# Nanobody variants against L-rhamnose mutarotase

The target is L-rhamnose mutarotase from Thermoplasmata: MRYAFHLRLKEGSEEEYTRRHKNVWPEMLDLLKRAGIRNYSIFIDGTDVFGYWECDNPSATLSAINNSEINSKWQTFMSDIIITPPAERTGTGMDEVFYLP

The starting nanobody, numbered sequentially rather than by an antibody scheme: EVQLVESGGGLVQPGGSLTLSCAASGFDLRFNPMAWYRQAPGKKRELVAGITQDGFTNYMDSVKGRFTISRDNAKNSVYLQMNSLRAEDTAVYYCATIPYFEWQWITLGDEYNLWGQGTLVTVSS

Co-folded model of the target and the binder:
Amino acid sequence: MRYAFHLRLKEGSEEEYTRRHKNVWPEMLDLLKRAGIRNYSIFIDGTDVFGYWECDNPSATLSAINNSEINSKWQTFMSDIIITPPAERTGTGMDEVFYLP
Amino acid sequence: EVQLVESGGGLVQPGGSLTLSCAASGFDLRFNPMAWYRQAPGKKRELVAGITQDGFTNYMDSVKGRFTISRDNAKNSVYLQMNSLRAEDTAVYYCATIPYFEWQWITLGDEYNLWGQGTLVTVSS
Repeated sequence: MRYAFHLRLKEGSEEEYTRRHKNVWPEMLDLLKRAGIRNYSIFIDGTDVFGYWECDNPSATLSAINNSEINSKWQTFMSDIIITPPAERTGTGMDEVFYLP
Repeated sequence: EVQLVESGGGLVQPGGSLTLSCAASGFDLRFNPMAWYRQAPGKKRELVAGITQDGFTNYMDSVKGRFTISRDNAKNSVYLQMNSLRAEDTAVYYCATIPYFEWQWITLGDEYNLWGQGTLVTVSS
């Protein structure tokens, strides 16, 4: 599965978002690797954030992440600068319009 | 056997209230984020509200302030309290398991997401 997403940051949070991602907690990095997340890149343009990740077994990967206390702590830690999208704006992620293996 | 069973739908007047229930069997809600979806005739199924195992909730904009999602882990159940109902809320409502990651409610499709049979809500004079 290839998954792409978009987030908005609160105004003035751009530098802080970048700083936190240069210092991602070792325990959080370990979770992402153990869960099978691959090729995870995050791009920022102003207050717009674009993320992309891959995994081979989406059910197993997302179950491992959702059962982890460290993911909950990371989400809480980041919640002060991210504008939570409305529920209907999420789902299957962004549409993939081109793929080159 | 793993099942989700929705109930509590019916006919209600505009401005009225309903409480939808979703009973889970064969799996434990303590370890699963849950959501309510709805599908109106001729429209795509849309995510209405989600609740994580930690109790974080998220709503679609048009229901925020009117609908409340909740969970009762002891009863292995999820609820949707719907207040100030409008005609546009008329739909079949579905309960589902749904992953939550990076502030995204990730819909994996029918093969991966567990769905109930749905309960019809009709808002009409």

Nothing here is measured at the bench; all structures and outcomes are computed predictions.

## Step 1: Positions 100, 104 and 107

The binder's CDR3 loop takes arginine in place of Tyr100, histidine in place of Gln104 and serine in place of Thr107. Tyr100 touches target Asn66 and Gln75, Gln104 lies against target Tyr3, Phe5 and Thr90, and Thr107 pairs backbones with target Gly91.

The variant ranks far worse than the starting design, which remains the best design so far. No reliable placement emerges, so contacts cannot identify the costly edit.

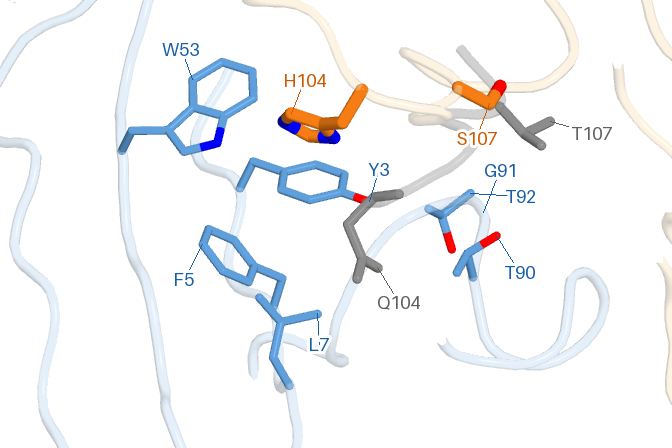
Histidine in place of Gln104 and serine in place of Thr107, laid onto the earlier pose near target Tyr3, Phe5 and Gly91, with old side chains gray, new ones orange and target residues blue. Dashes in these pictures mark polar contacts in a single prediction; the discussion ignores those that don't recur across predictions.

## Step 2: Positions 102, 103 and 106

Phenylalanine goes in place of Glu102, glycine in place of Trp103 and valine in place of Ile106. Glu102 touches target Phe5 and hydrogen-bonds to Tyr40. Trp103 nestles among target Leu7, Gln75, Met78 and Ile82, while Ile106 meets target Tyr3, Trp53 and Leu62.

This combination comes out far behind in the prediction. Phe102 reaches target Met28, Tyr40, Ile42 and Trp74, but Gly103 offers only a backbone hydrogen bond to target Gln75, and Val106 keeps only target Tyr3. The new ring probably cannot repay so much lost hydrophobic packing.

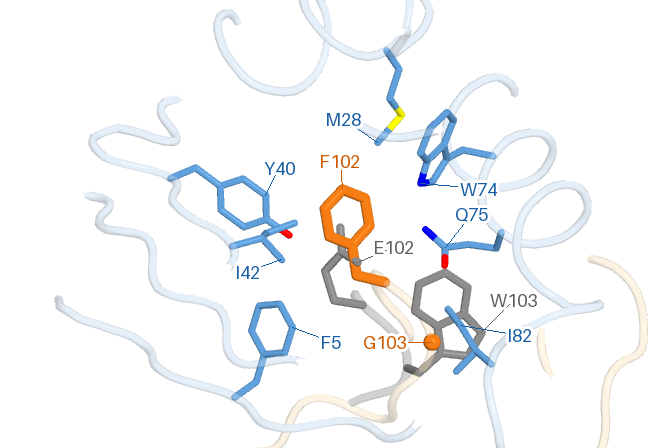
Phenylalanine in place of Glu102 and glycine in place of Trp103, near target Tyr40, Trp74 and Gln75.

## Step 3: Positions 103, 106 and 108

The edits are histidine in place of Trp103, phenylalanine in place of Ile106 and serine in place of Leu108. The first two old residues occupy the patches just described; Leu108 covers target Met1, Pro58 and Leu62.

The design underperforms badly in silico. His103 hydrogen-bonds to target Gln75 but loses Leu7, Phe106 keeps isoleucine's partners, and Ser108 finds no lasting contact. The binder also shifts, perhaps because two hydrophobic anchors have become smaller and more polar.

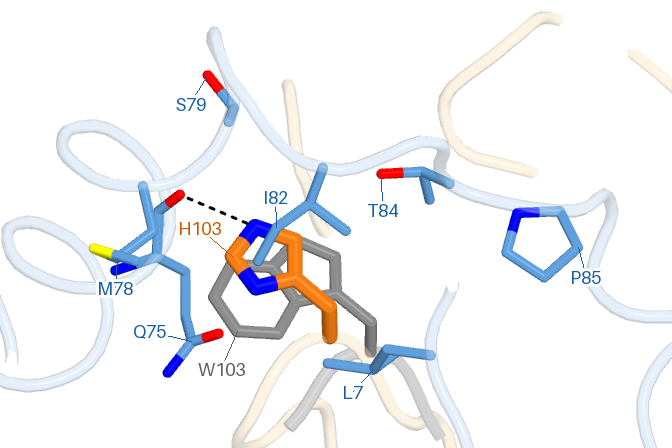
Histidine in place of Trp103, near target Leu7, Gln75, Met78 and Ile82.

## Step 4: Position 102

Phenylalanine in place of Glu102 now comes alone, removing the carboxylate that hydrogen-bonds to target Tyr40 beside Phe5.

By the score it is far inferior, and the binder's position becomes uncertain. This site probably prefers a polar partner for the tyrosine hydroxyl to a bulky ring.

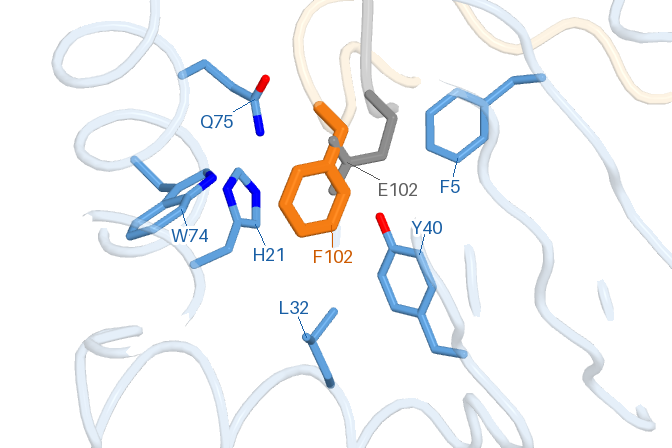
Phenylalanine in place of Glu102, near target Phe5, Tyr40 and Trp74.

## Step 5: Positions 100, 107 and 112

CDR3 receives alanine in place of Tyr100, leucine in place of Thr107 and histidine in place of Tyr112. Tyr100 leans on target Gln75, Thr107 meets target Gly91, and Tyr112 only grazes target Ser59.

Together these edits are expected to hurt greatly. No dependable complex is predicted. Losing the ring at 100 may contribute, but that edit is not isolated.

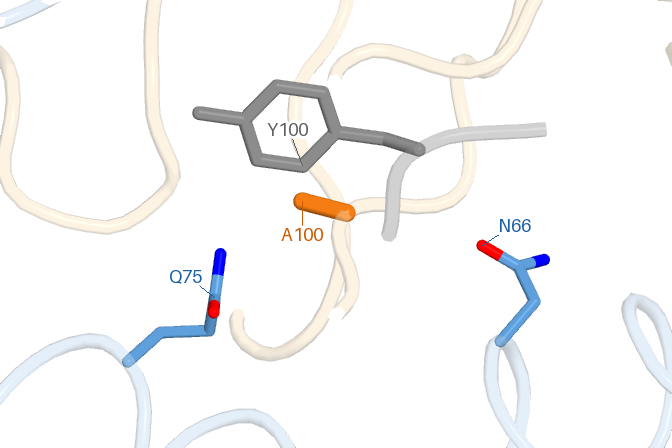
Alanine in place of Tyr100, near target Asn66 and Gln75.

## Step 6: Positions 100, 106 and 107

Here histidine stands in place of Tyr100, leucine in place of Ile106 and arginine in place of Thr107. Their old partners include target Gln75, Trp53 and Gly91, respectively.

The prediction puts this variant far behind. Its docking is too uncertain for contacts to explain why.

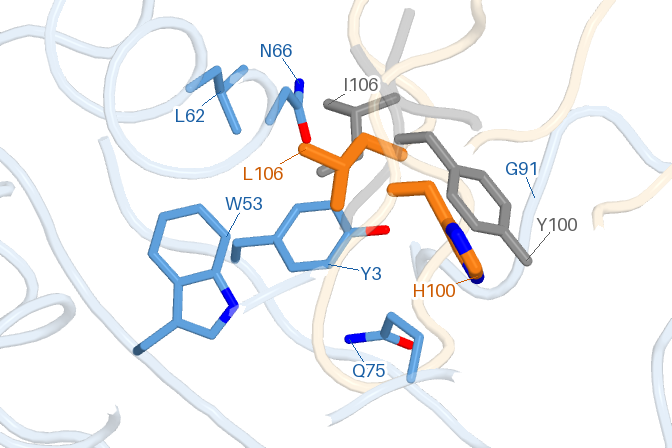
Histidine in place of Tyr100 and leucine in place of Ile106, near target Tyr3, Trp53, Leu62 and Gln75.

## Step 7: Position 108

Asparagine in place of Leu108 puts an amide of similar size where leucine touches target Met1, Pro58 and Leu62.

The design ranks far worse, with no convincing binding mode. These nonpolar side chains likely give an amide little in return for the hydrogen bonds it would lose with water.

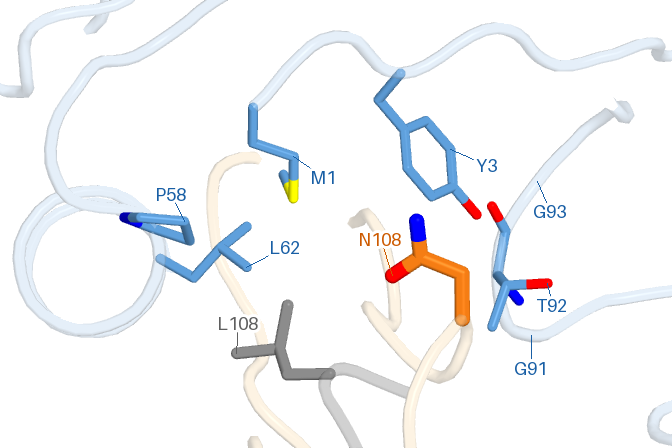
Asparagine in place of Leu108, laid onto the earlier pose near target Met1, Pro58 and Leu62.

## Step 8: Position 101

The sole edit is leucine in place of Phe101, whose ring sits among target Leu32, Trp53, Leu62 and Ile65.

In silico, it underperforms by a wide margin, and its placement is unreliable. Being hydrophobic is apparently not enough: this pocket seems to need the ring's size or flat shape.

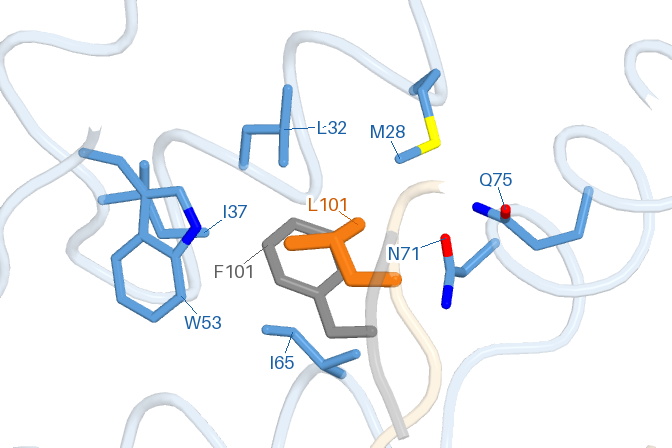
Leucine in place of Phe101, near target Leu32, Trp53 and Ile65.

## Step 9: Positions 103 and 105

Valine goes in place of Trp103 and arginine in place of Trp105. The first tryptophan spans the pocket around target Met78; the second hydrogen-bonds through its backbone to target Thr90 and Gly91.

The pair is far inferior by the score and yields no trustworthy structure. Valine may underfill the pocket, though arginine's share is unknown.

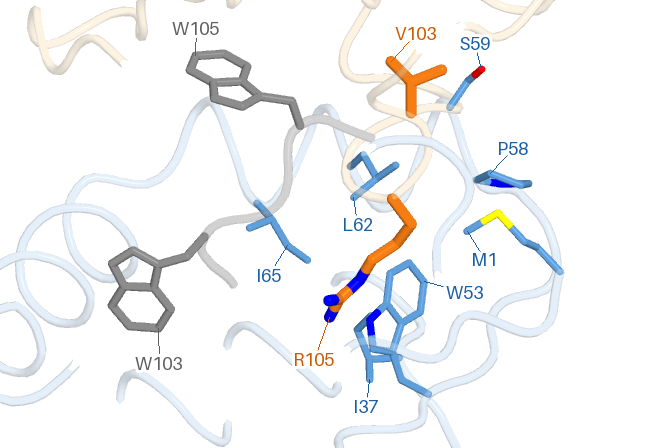
Valine in place of Trp103 and arginine in place of Trp105, laid onto the earlier pose, with target Trp53, Leu62 and Ile65.

## Step 10: Positions 56, 106 and 108

CDR2 takes isoleucine in place of Phe56, which rests on target Thr84. CDR3 takes proline in place of Ile106 and threonine in place of Leu108, both neighbors of target Leu62.

The variant comes out far behind in the prediction, without a settled orientation. Proline could distort the loop, and threonine brings polarity to a nonpolar patch, but their effects cannot be separated.

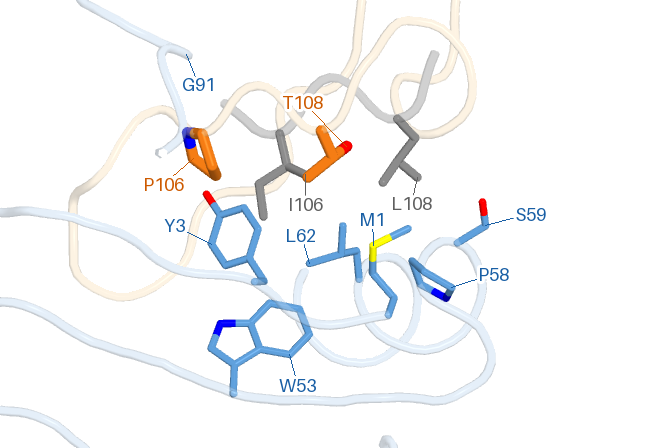
Proline in place of Ile106 and threonine in place of Leu108, near target Tyr3, Pro58 and Leu62.

## Step 11: Positions 54 and 105

Serine in place of Asp54, in CDR2, accompanies leucine in place of Trp105. Asp54 hydrogen-bonds to target Ser72, and Trp105's backbone to target Thr90 and Gly91.

These edits are expected to hurt severely, and the modelled complex is doubtful. Leucine could form the same backbone bonds, so any cost at 105 might reflect a role for the ring in supporting the loop.

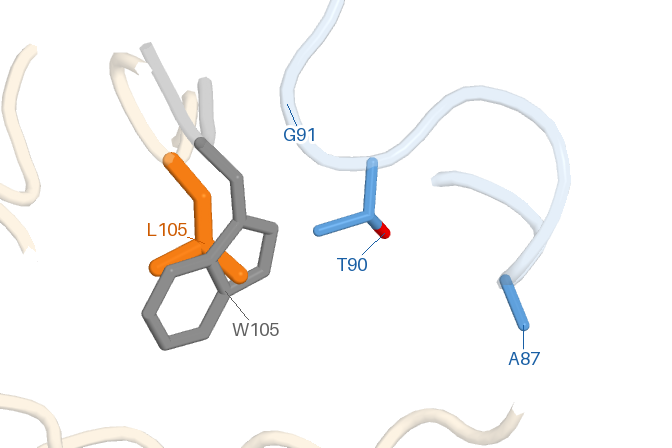
Leucine in place of Trp105, near target Ala87, Thr90 and Gly91.

## Step 12: Positions 105, 107 and 108

Leucine goes in place of both Trp105 and Thr107, which pair backbones with target Gly91. Alanine goes in place of Leu108, which covers target Met1, Pro58 and Leu62.

The result ranks far worse, leaving the starting sequence as the best design so far. No contacts can be assigned reliably, though alanine is plausibly too short to cover leucine's patch.

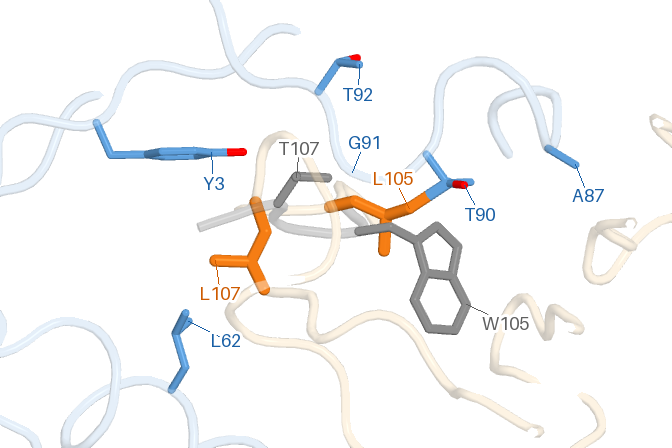
Leucine in place of Trp105 and of Thr107, near target Thr90, Gly91 and Thr92.

## Step 13: Position 99

The edit is histidine in place of Pro99, a CDR3 residue resting on Leu62 in a target helix.

It outperforms the starting design in silico and becomes the best design so far. His99 keeps target Leu62, adds Ser63 and hydrogen-bonds to Asn66. Nearby, Tyr100 gains a hydrogen bond to target Gln75, Trp105 reaches target Ala87 and Leu108 reaches target Ser59, although binder Asn58 loses its bond to target Ala87. A larger ring probably covers this helix more fully.

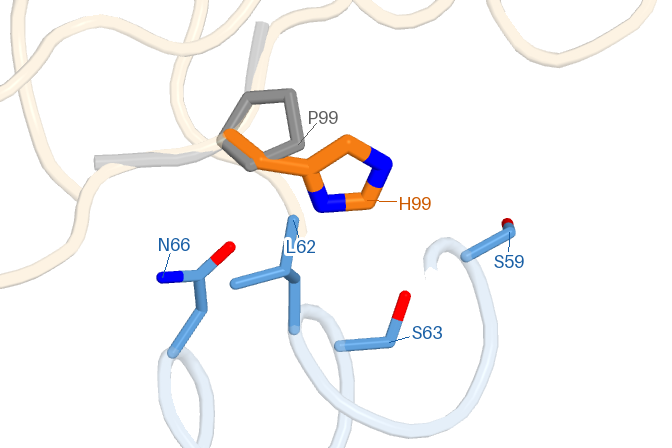
Histidine in place of Pro99, near target Leu62, Ser63 and Asn66.

## Step 14: Positions 31, 102 and 108

The His99 design takes leucine in place of Phe31, aspartate in place of Glu102 and phenylalanine in place of Leu108. Phe31, in CDR1, skims target Asn67; Glu102 meets target Phe5 and Tyr40; Leu108 covers target Met1, Pro58, Ser59 and Leu62.

The variant is far inferior by the score and is dropped. Leu31 stays peripheral. Asp102 hydrogen-bonds to target Tyr40 and Trp74 but lacks glutamate's packing. Phe108 loses target Ser59, and binder Phe101 loses target Leu62. The shorter acid, the bulkier ring or both may disturb the fit.

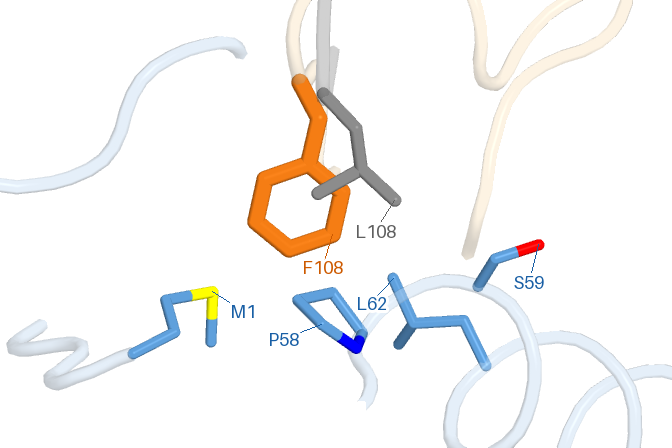
Phenylalanine in place of Leu108, near target Met1, Pro58, Ser59 and Leu62.

## Step 15: Positions 54 and 99

Alanine goes in place of Asp54, the hydrogen-bond partner of target Ser72, and tyrosine in place of His99, which contacts target Leu62, Ser63 and Asn66.

This pair comes out ahead in the prediction, and both edits carry forward. Ala54 hardly reaches target Ser72, while Tyr99 lies on target Ser59 and Leu62 without histidine's hydrogen bond. The contacts do not readily explain the gain. Aromatic coverage at 99 may matter more than that bond, or removing the charge at 54 may help.

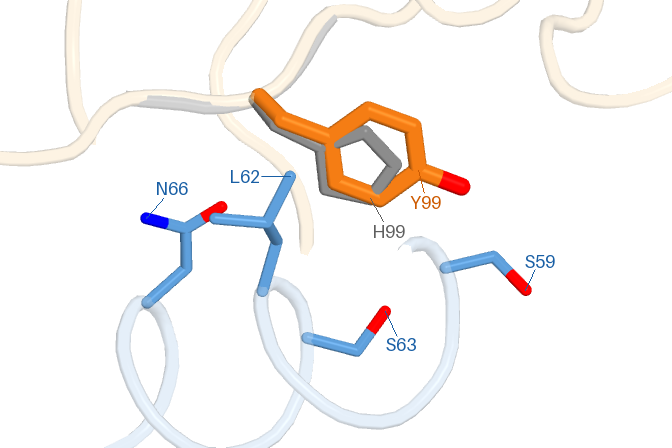
Tyrosine in place of His99, near target Ser59, Leu62 and Asn66.

## Step 16: Positions 54, 58 and 107

The edits are serine in place of Ala54, glycine in place of Asn58 and lysine in place of Thr107. Ala54 grazes target Ser72. Asn58, in CDR2, hydrogen-bonds to the backbone of target Pro85 and touches Ala87, while Thr107 pairs backbones with target Gly91.

The variant ranks better and becomes the best design so far. Ser54 restores a hydrogen bond to target Ser72, and binder Phe31 gains a backbone bond to target Asn67. Gly58 and Lys107 make only glancing contact. An uncharged bond at 54 or extra flexibility at 58 could help, but no edit earns sole credit.

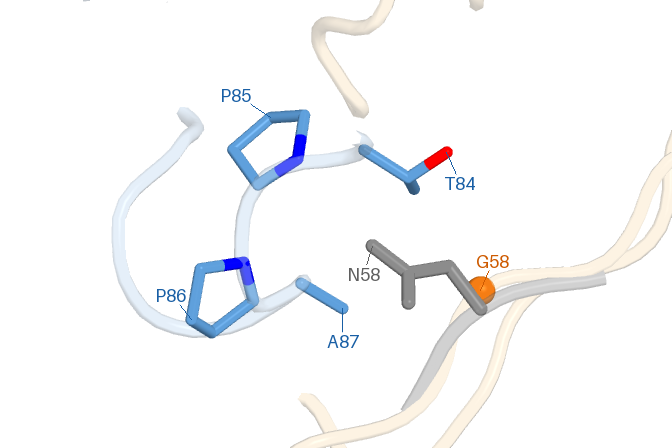
Glycine in place of Asn58, near target Pro85, Pro86 and Ala87.

## Step 17: Positions 31 and 108

Isoleucine goes in place of both Phe31, whose backbone bonds to target Asn67, and Leu108, which covers target Met1, Pro58, Ser59 and Leu62.

The prediction is roughly level, and neither edit is kept. Ile31 preserves the backbone bond, and Ile108 loses only target Met1. An aliphatic side chain of leucine's size seems sufficient at 108.

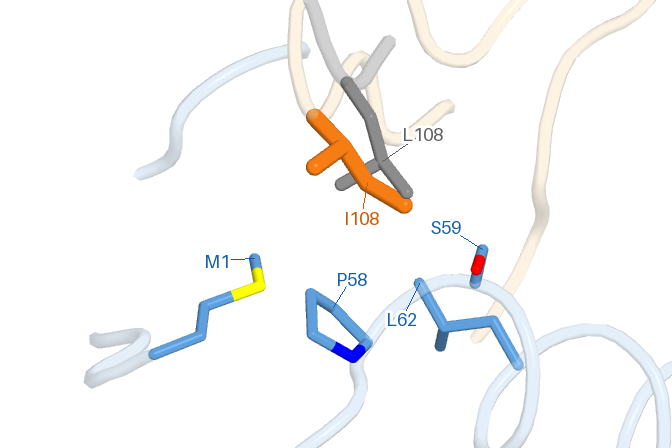
Isoleucine in place of Leu108, near target Met1, Pro58 and Leu62.

## Step 18: Position 103

Glycine in place of Trp103 removes a ring that now touches target Leu7, Gln75, Met78, Ile82, Thr84 and Pro85.

This edit underperforms heavily in silico. Gly103 scarcely meets the pocket, and binder Ser54 and Tyr100 lose their hydrogen bonds to target Ser72 and Gln75. Tryptophan likely both fills the pocket and steadies nearby contacts.

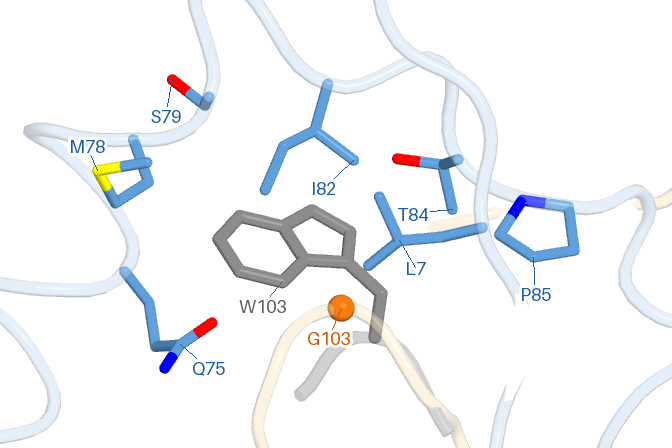
Glycine in place of Trp103, near target Leu7, Met78, Ile82 and Pro85.

## The resulting design and the target's preferences

The overall best comes from step 16 and ranks far better than the start, with a confidently predicted interface. It carries serine in place of Asp54, glycine in place of Asn58, tyrosine in place of Pro99 and lysine in place of Thr107.

Its sequence: EVQLVESGGGLVQPGGSLTLSCAASGFDLRFNPMAWYRQAPGKKRELVAGITQSGFTGYMDSVKGRFTISRDNAKNSVYLQMNSLRAEDTAVYYCATIYYFEWQWIKLGDEYNLWGQGTLVTVSS

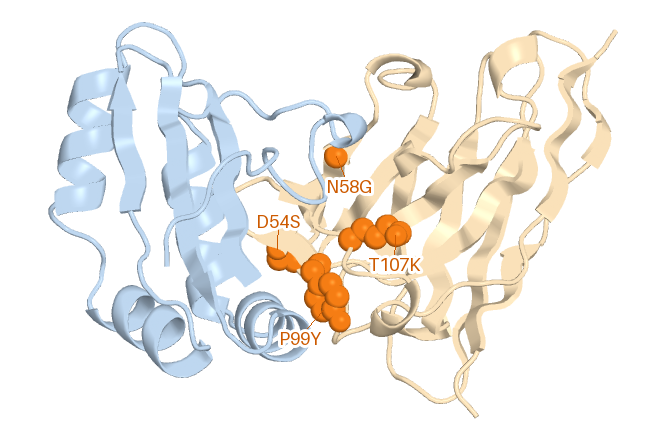
The whole final complex, with the target pale blue, the binder pale orange and side chains that differ from the start as orange spheres.

The predictions favor an interface carried by CDR3. Single edits support large aromatics at binder positions 101 and 103, in the pockets around target Trp53 and Met78, and glutamate at 102, facing target Tyr40. Position 108 suits leucine or isoleucine. At 99, histidine or tyrosine covers the helix around target Leu62.

Evidence elsewhere comes from combined edits and is weaker. It favors keeping binder Tyr100, Gln104, Trp105 and Ile106, and allows a small neutral residue at 54, glycine at 58 and lysine at 107. Above all, the predictions argue against shrinking the rings at 101 or 103, putting a bulky nonpolar ring at 102, or making 108 polar.